Antibody Fv variants against a C-type lectin domain-containing protein

The target was a C-type lectin domain-containing protein from Clupeocephala: QRMLLKLLSFAAVLTGANPSPQCDLANGWMTYGSNCYKFKSDTRKSWTSARHDCVADGADLVSITSAGENQFVTSNMALIQQSPTGISMWMGGHDSMTEGGWEWTDGSPFRFIHWNAGNPDDYYGEDCLSMLINNGYWNDDNCEYKRGYICLSSNLHTI

The starting Fv, numbered sequentially along each chain: VH: EVQLVESGGGLVQPGRSLRLSCAASGFTFSIRGMNWVRQAPGKGLEWVSGINGSSTMISYADSVQGRFTISRDNGKNSLYLQMNSLRAEDTALYFCAKNGIGGIPGQLGNVWGQGTMVTVSS VL: QSELTQPRSVSGSPGQSVTISCTGSSSDIGDDVLIHWYQQHPGKAPKLLISGNSKRPSGVPDRFSGSKSGNTASLTISGLQAEDEADYYCQSDDGDSPIAVFGTGTDVTVL

Co-folded model of the target and the binder:
Amino acid sequence: QRMLLKLLSFAAVLTGANPSPQCDLANGWMTYGSNCYKFKSDTRKSWTSARHDCVADGADLVSITSAGENQFVTSNMALIQQSPTGISMWMGGHDSMTEGGWEWTDGSPFRFIHWNAGNPDDYYGEDCLSMLINNGYWNDDNCEYKRGYICLSSNLHTI
Amino acid sequence: EVQLVESGGGLVQPGRSLRLSCAASGFTFSIRGMNWVRQAPGKGLEWVSGINGSSTMISYADSVQGRFTISRDNGKNSLYLQMNSLRAEDTALYFCAKNGIGGIPGQLGNVWGQGTMVTVSS
Amino acid sequence: QSELTQPRSVSGSPGQSVTISCTGSSSDIGDDVLIHWYQQHPGKAPKLLISGNSKRPSGVPDRFSGSKSGNTASLTISGLQAEDEADYYCQSDDGDSPIAVFGTGTDVTVL
């Protein structure tokens, strides 16, 4: 699905439209590559509720498919996330019990990894993915914890 | 089968030291946070200390800070608690407990040992 | 100093319901904090009974239910059975602090 959204953005560039996806800067969306990102640091939600909120905005929880993307998210999370008690933010990764492996909710390939030392754990039912604010490494985490989150969209801002 | 087996408890005089061990099996020990939880006779549960898989995050309850040292040997699948300057109030059944989900110390789950008894009396 | 307060004991007859409360400050049990519940029979290790305020782990009977509202979490045992006679502890878990905080414990007696 993320590949399809990128193809649509690429098609807009080829037809002479604006050269990149238009991110809704007025509502806090930031640009990296052909994608738009919103860092929700002023609210805390369970993983499922966080995903629902991103979906309500026409997005999904963030997927990370490259080291450059990881660095972008890490840098911006550190700059705009100032929660005194939070250690991590939700991403779209979750452990698919049917395959015994991790997947991104947006269907992106789960190939790039950036696990914190000692992660992920052995399979355990449902685990969810969070990114540590202080260093951008990933933890497997209890999906019920209330955390800030990051939404990702590659949609053009149209209706 | 996931198992945790504690050892090293016993009767000891105040001011002396003991070292508890916890042998782990049935899971990938090196990536899992581990904890010690104690229970004085007839009393409630008290979390004592925890350590993450790489030993880079370690924490202690205020009641034992400076006297107890948690450590692990991932090559031997073993968790340790060095207890120095023991006091009568340290008398308790000591449980080894595995984190339910990885991450930080204290994120307990459903895997506990049966405990080893430490009695501190003159 | 964090502390979760539970009643020292509760009792009920077989088939009745009992409810165990767990109370504390907003930082110990408020909106962003998960409360877990453990059952401990004499001489045994604690068993996780409720996770994340209300979720039952696999193998836990549906007569056990958890909830949280304001600064109070509750464990309810409906259809009380003899084997439910045990000690019960709540545990505070904010997902950030590298410690675990247990409640004072409740002795449940089946009359």

All structures and outcomes here were predicted by computation, and none was measured.

1. Light-chain L34->D underperformed the starting design in silico by a wide margin. The leucine had rested against target E144 and Y145, whereas the mutant could not be placed reliably. Aspartate probably removed useful nonpolar surface while bringing a like charge near E144.

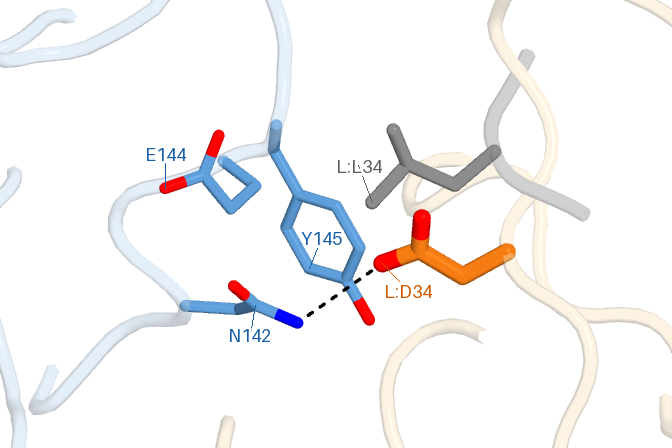
Light-chain L34->D beside target E144 and Y145, with the old side chain gray, the new one orange and target residues blue. Throughout, dashed lines are the polar contacts of just the one model drawn; the text counts only contacts that most of the models share.

2. Heavy-chain I101->R with light-chain G95->F and D96->Y also underperformed badly, giving no dependable complex. Originally, I101 had touched target D141 and N142, the G95 backbone had hydrogen-bonded to target R147, and D96 had formed salt bridges with target R44 and R147. Removing that acid was plausibly costly, but no swap was isolated.

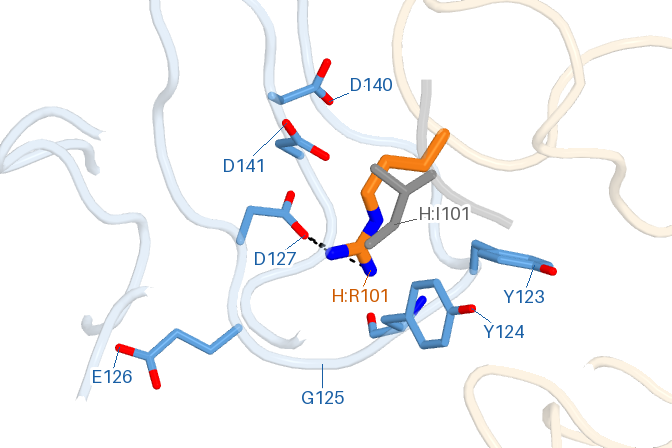
Heavy-chain I101->R near target D127, D140 and D141.

3. Light-chain G95->Q alone underperformed heavily, and its placement was uncertain. Glycine had bonded to target R147 through its backbone, so a side chain may have crowded the site or altered the loop's shape.

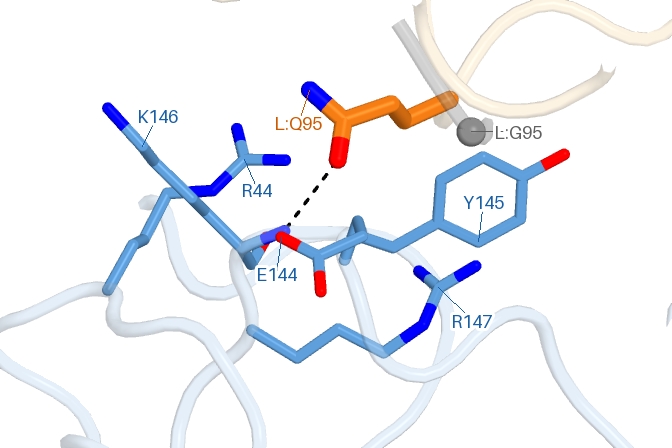
Light-chain G95->Q near target R44, Y145 and R147.

4. Combining heavy-chain I31->F and G100->F with light-chain G95->D gave a mutant that greatly underperformed, again without a trustworthy pose. I31 had leaned on target G118, while G100 had lacked a steady partner. Losing G95 was a reasonable suspect after mutant 3, although the bulky rings could also have interfered. The start remained the working design.

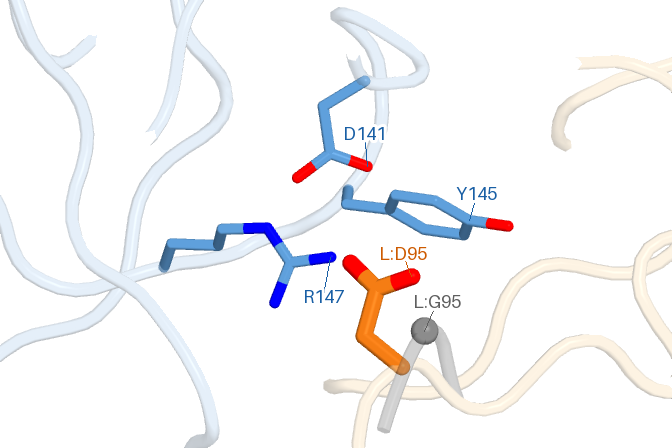
Light-chain G95->D, laid onto the earlier design's pose, near target Y145 and R147.

5. Heavy-chain I101->H outperformed the start in silico and became the working design. Histidine kept the packing against target D141 and N142 and added a hydrogen bond to D127, suggesting that a polar ring suited this acidic patch better than a hydrocarbon. The pose shifted, bringing heavy-chain I31 against target P120 and heavy-chain R32 into a salt bridge with target D140.

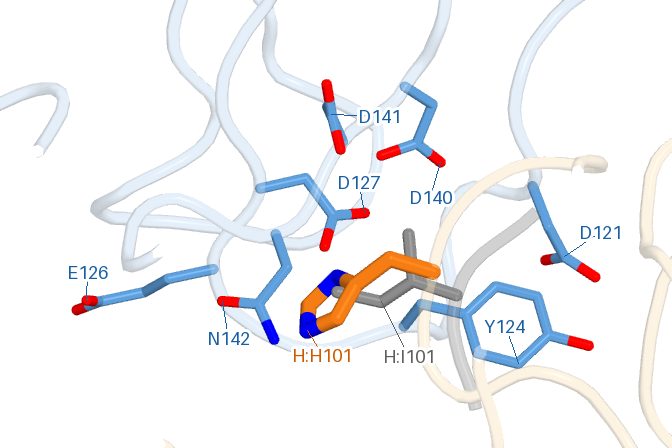
Heavy-chain I101->H among target D127, D141 and N142.

6. Together, heavy-chain I31->S and N52->D outperformed the working design, and both were kept. Isoleucine had pressed on target G118 through P120, whereas serine only brushed that loop; D52 came just within reach of target N116. Elsewhere, heavy-chain M57 met target I87, and the heavy-chain G102 backbone gained a bond to target D140. Target K146 traded a light-chain D31 backbone bond for packing with light-chain D32. A smaller residue 31 may have let the Fv settle better, though neither swap was tested alone.

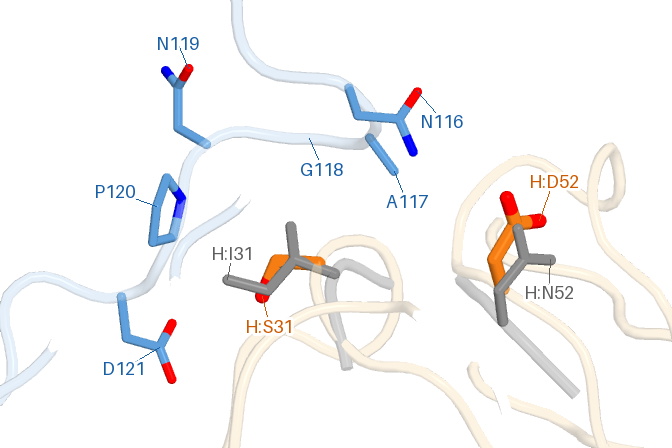
Heavy-chain I31->S and N52->D along target N116 through D121.

7. Heavy-chain I104->T underperformed and was dropped. Threonine still touched target I87 but gave up the packing on N139. Backbone bonds from heavy-chain G102 and G103 to target D140 and N139 were also lost, so the larger, nonpolar isoleucine probably helped seat CDR-H3 against that strand.

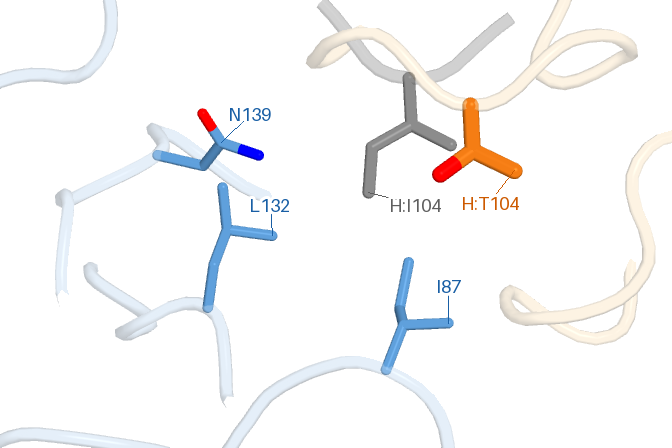
Heavy-chain I104->T near target I87, L132 and N139.

8. With heavy-chain S31->L and S54->Y, the Fv underperformed in silico. Both serines had made only glancing contact. Leucine now lay against target A117 and G118, and tyrosine packed against target N116 and bonded to its backbone. These added contacts did not explain the decline.

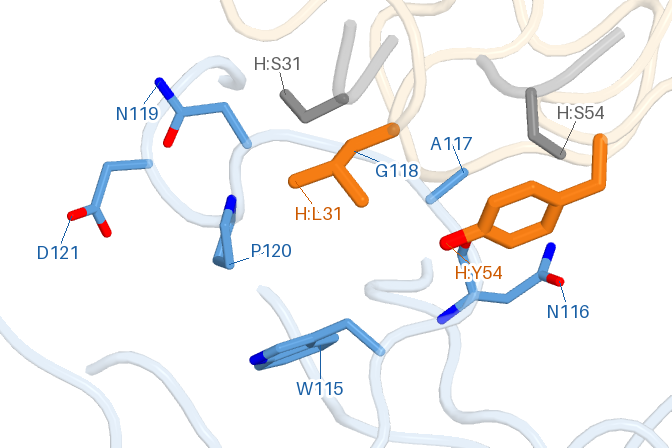
Heavy-chain S31->L and S54->Y beside target N116, A117 and G118.

9. Heavy-chain S31->D plus light-chain D32->L and S51->K underperformed as well. The new aspartate touched target G118, and K51 bonded to the backbone of target Y124. Light-chain L32, however, offered only packing where aspartate had formed a salt bridge with target R44. That lost charge pair may have outweighed the additions.

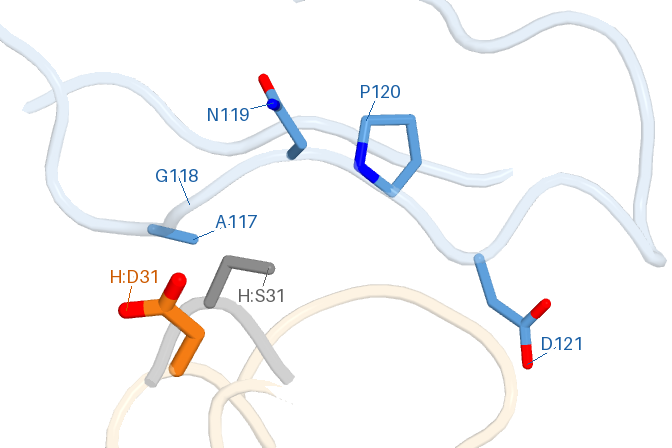
Heavy-chain S31->D along target A117 through D121.

10. The light-chain trio D31->Q, D32->E and G95->S underperformed. Residue 31 still grazed target K146, while E32 kept the salt bridge to target R44 but stopped packing on K146. S95 retained the backbone bond to target R147 and touched Y145. Despite new heavy-chain bonds to target N116, light-chain D96 lost its bond to target I87 and heavy-chain G102 lost one to target D140, hinting at poorer seating.

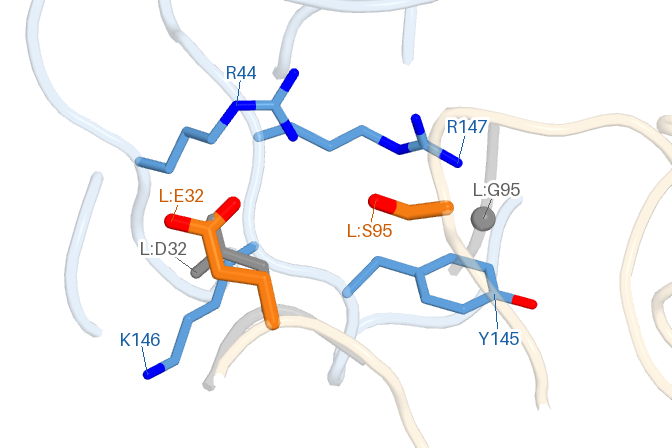
Light-chain G95->S and D32->E near target R44, Y145, K146 and R147.

11. On its own, heavy-chain S31->L underperformed the working design. Leucine packed along target G118 through P120, much as the original isoleucine had, where serine had only skimmed. This supported the inference that the target loop accommodated a small neighbor more readily than a bulky hydrophobe.

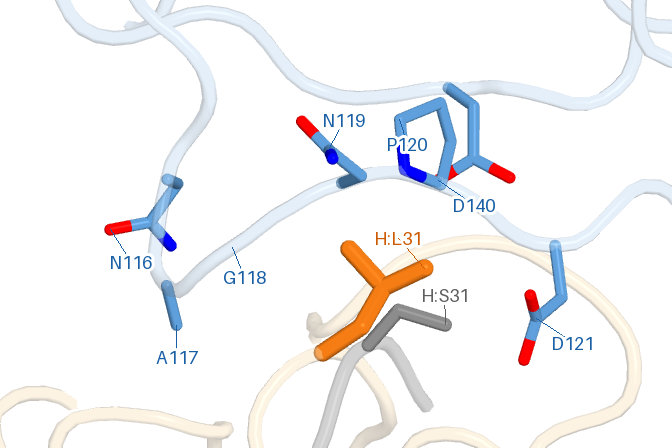
Heavy-chain S31->L beside target G118, N119 and P120.

12. Heavy-chain S30->K, H101->I and Q107->N underperformed severely, leaving mutant 6 as the working design. Residue 30 stayed peripheral. Isoleucine packed into the acidic patch but could not hydrogen-bond to target D127, and the shorter N107 lost glutamine's bond and packing with target Y145. Mutant 5 implicated the reversal at 101, though shortening residue 107 may have added to the cost.

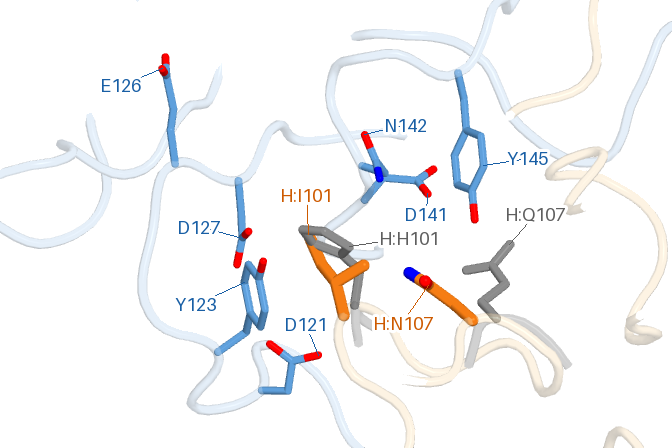
Heavy-chain H101->I and Q107->N near target D127, N142 and Y145.

13. Heavy-chain S54->R and G100->N with light-chain P98->L outperformed in silico, and all were carried forward. Replacing serine's faint contact, R54 bonded to the target N116 backbone and lay along N116, A117 and Y137. From previously unengaged positions, N100 reached target Y124 and L98 grazed target I87. Heavy-chain F27 also met target D122, while heavy-chain T28 and S30 engaged target G118. Although some packing was lost elsewhere, the wider footprint probably helped; no single swap could be credited.

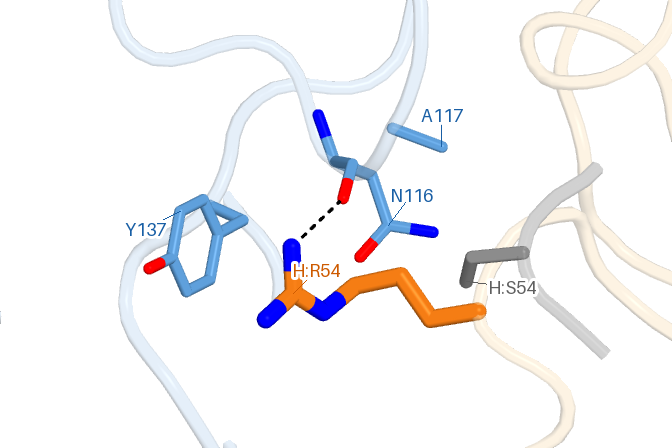
Heavy-chain S54->R beside target N116, A117 and Y137.

14. Heavy-chain S31->N with N100->G underperformed the new working design. N31 exchanged serine's contact with target G118 for bonds to the target backbone at A117 and N119, while glycine lost target Y124. The recently gained contacts of heavy-chain F27, T28 and S30 disappeared too, and either swap could have been responsible.

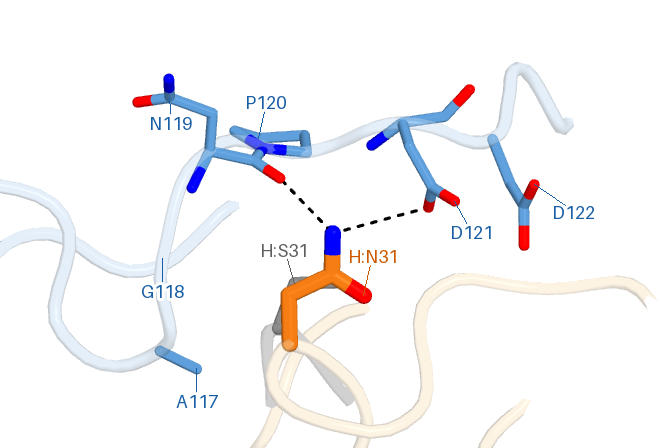
Heavy-chain S31->N near target A117, G118 and N119.

15. The single swap heavy-chain R32->Y underperformed. Arginine had formed salt bridges with target D122 and D140, whereas tyrosine turned to packing and hydrogen bonding with target D121. Heavy-chain F27, T28 and S30 again lost contacts. Neutral bonds apparently could not replace a positive charge among these acids.

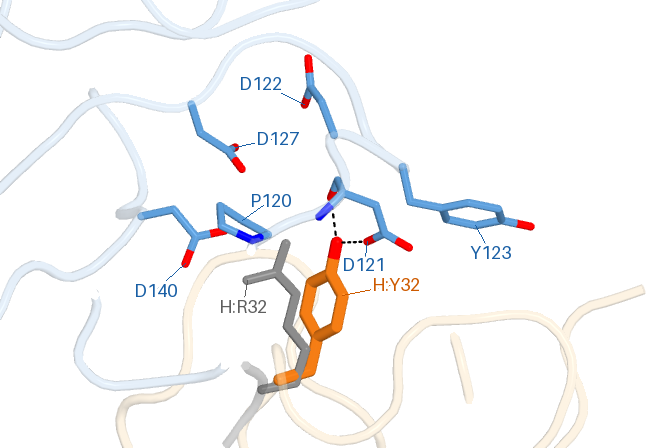
Heavy-chain R32->Y among target D121, D122 and D140.

16. Pairing heavy-chain S31->L with H101->T underperformed in silico, so neither was kept. Leucine only brushed target G118, where serine had packed, and threonine lost histidine's bond to target D127 and its packing on N142. Threonine was probably too short, although leucine had already been unfavorable alone in mutant 11.

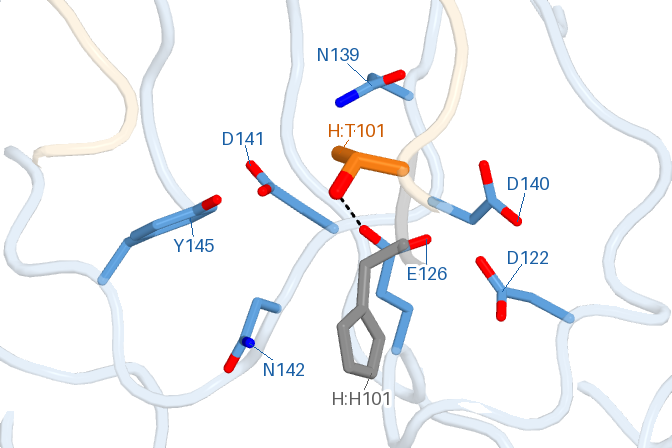
Heavy-chain H101->T near target D140, D141 and N142.

Mutant 13 was the best overall and far outperformed the start in silico, with a confidently predicted interface. It carried heavy-chain I31->S, N52->D, S54->R, G100->N and I101->H, plus light-chain P98->L.

Its sequence: VH: EVQLVESGGGLVQPGRSLRLSCAASGFTFSSRGMNWVRQAPGKGLEWVSGIDGRSTMISYADSVQGRFTISRDNGKNSLYLQMNSLRAEDTALYFCAKNNHGGIPGQLGNVWGQGTMVTVSS VL: QSELTQPRSVSGSPGQSVTISCTGSSSDIGDDVLIHWYQQHPGKAPKLLISGNSKRPSGVPDRFSGSKSGNTASLTISGLQAEDEADYYCQSDDGDSLIAVFGTGTDVTVL

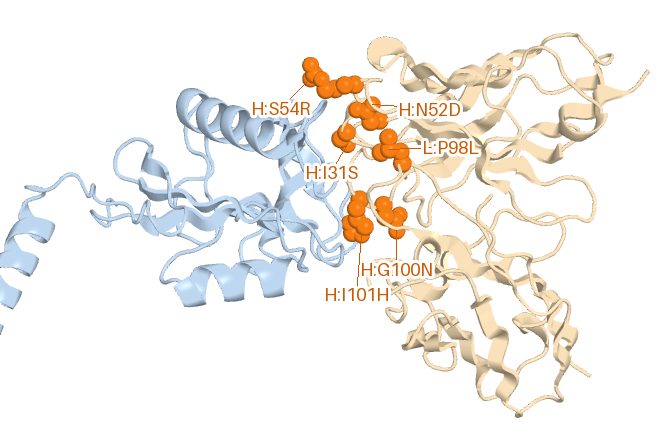
The final complex, with the target pale blue, the Fv pale orange and side chains differing from the start as orange spheres.

The predictions favored a binder that matched the target's charged patches. On the heavy chain, that meant a hydrogen-bonding histidine at 101 facing target D127, a cation at 32 for target D122 and D140, and a small residue at 31. Nonpolar heavy-chain I104 appeared to support the backbone bonds of neighboring G102 and G103. Heavy-chain D52, R54, N100 and Q107 supplied further polar side chains at the interface, though each was varied only in combination.

On the light chain, the predictions favored leucine at 34 against target E144 and Y145, glycine at 95 and, less certainly, acids at 32 and 96 facing target R44, K146 and R147. They disfavored bulk at heavy-chain 31, an acid at light-chain 34, side chains at light-chain 95 and the removal of salt bridges. Extra local contacts often accompanied a poorer prediction, especially when others were lost elsewhere.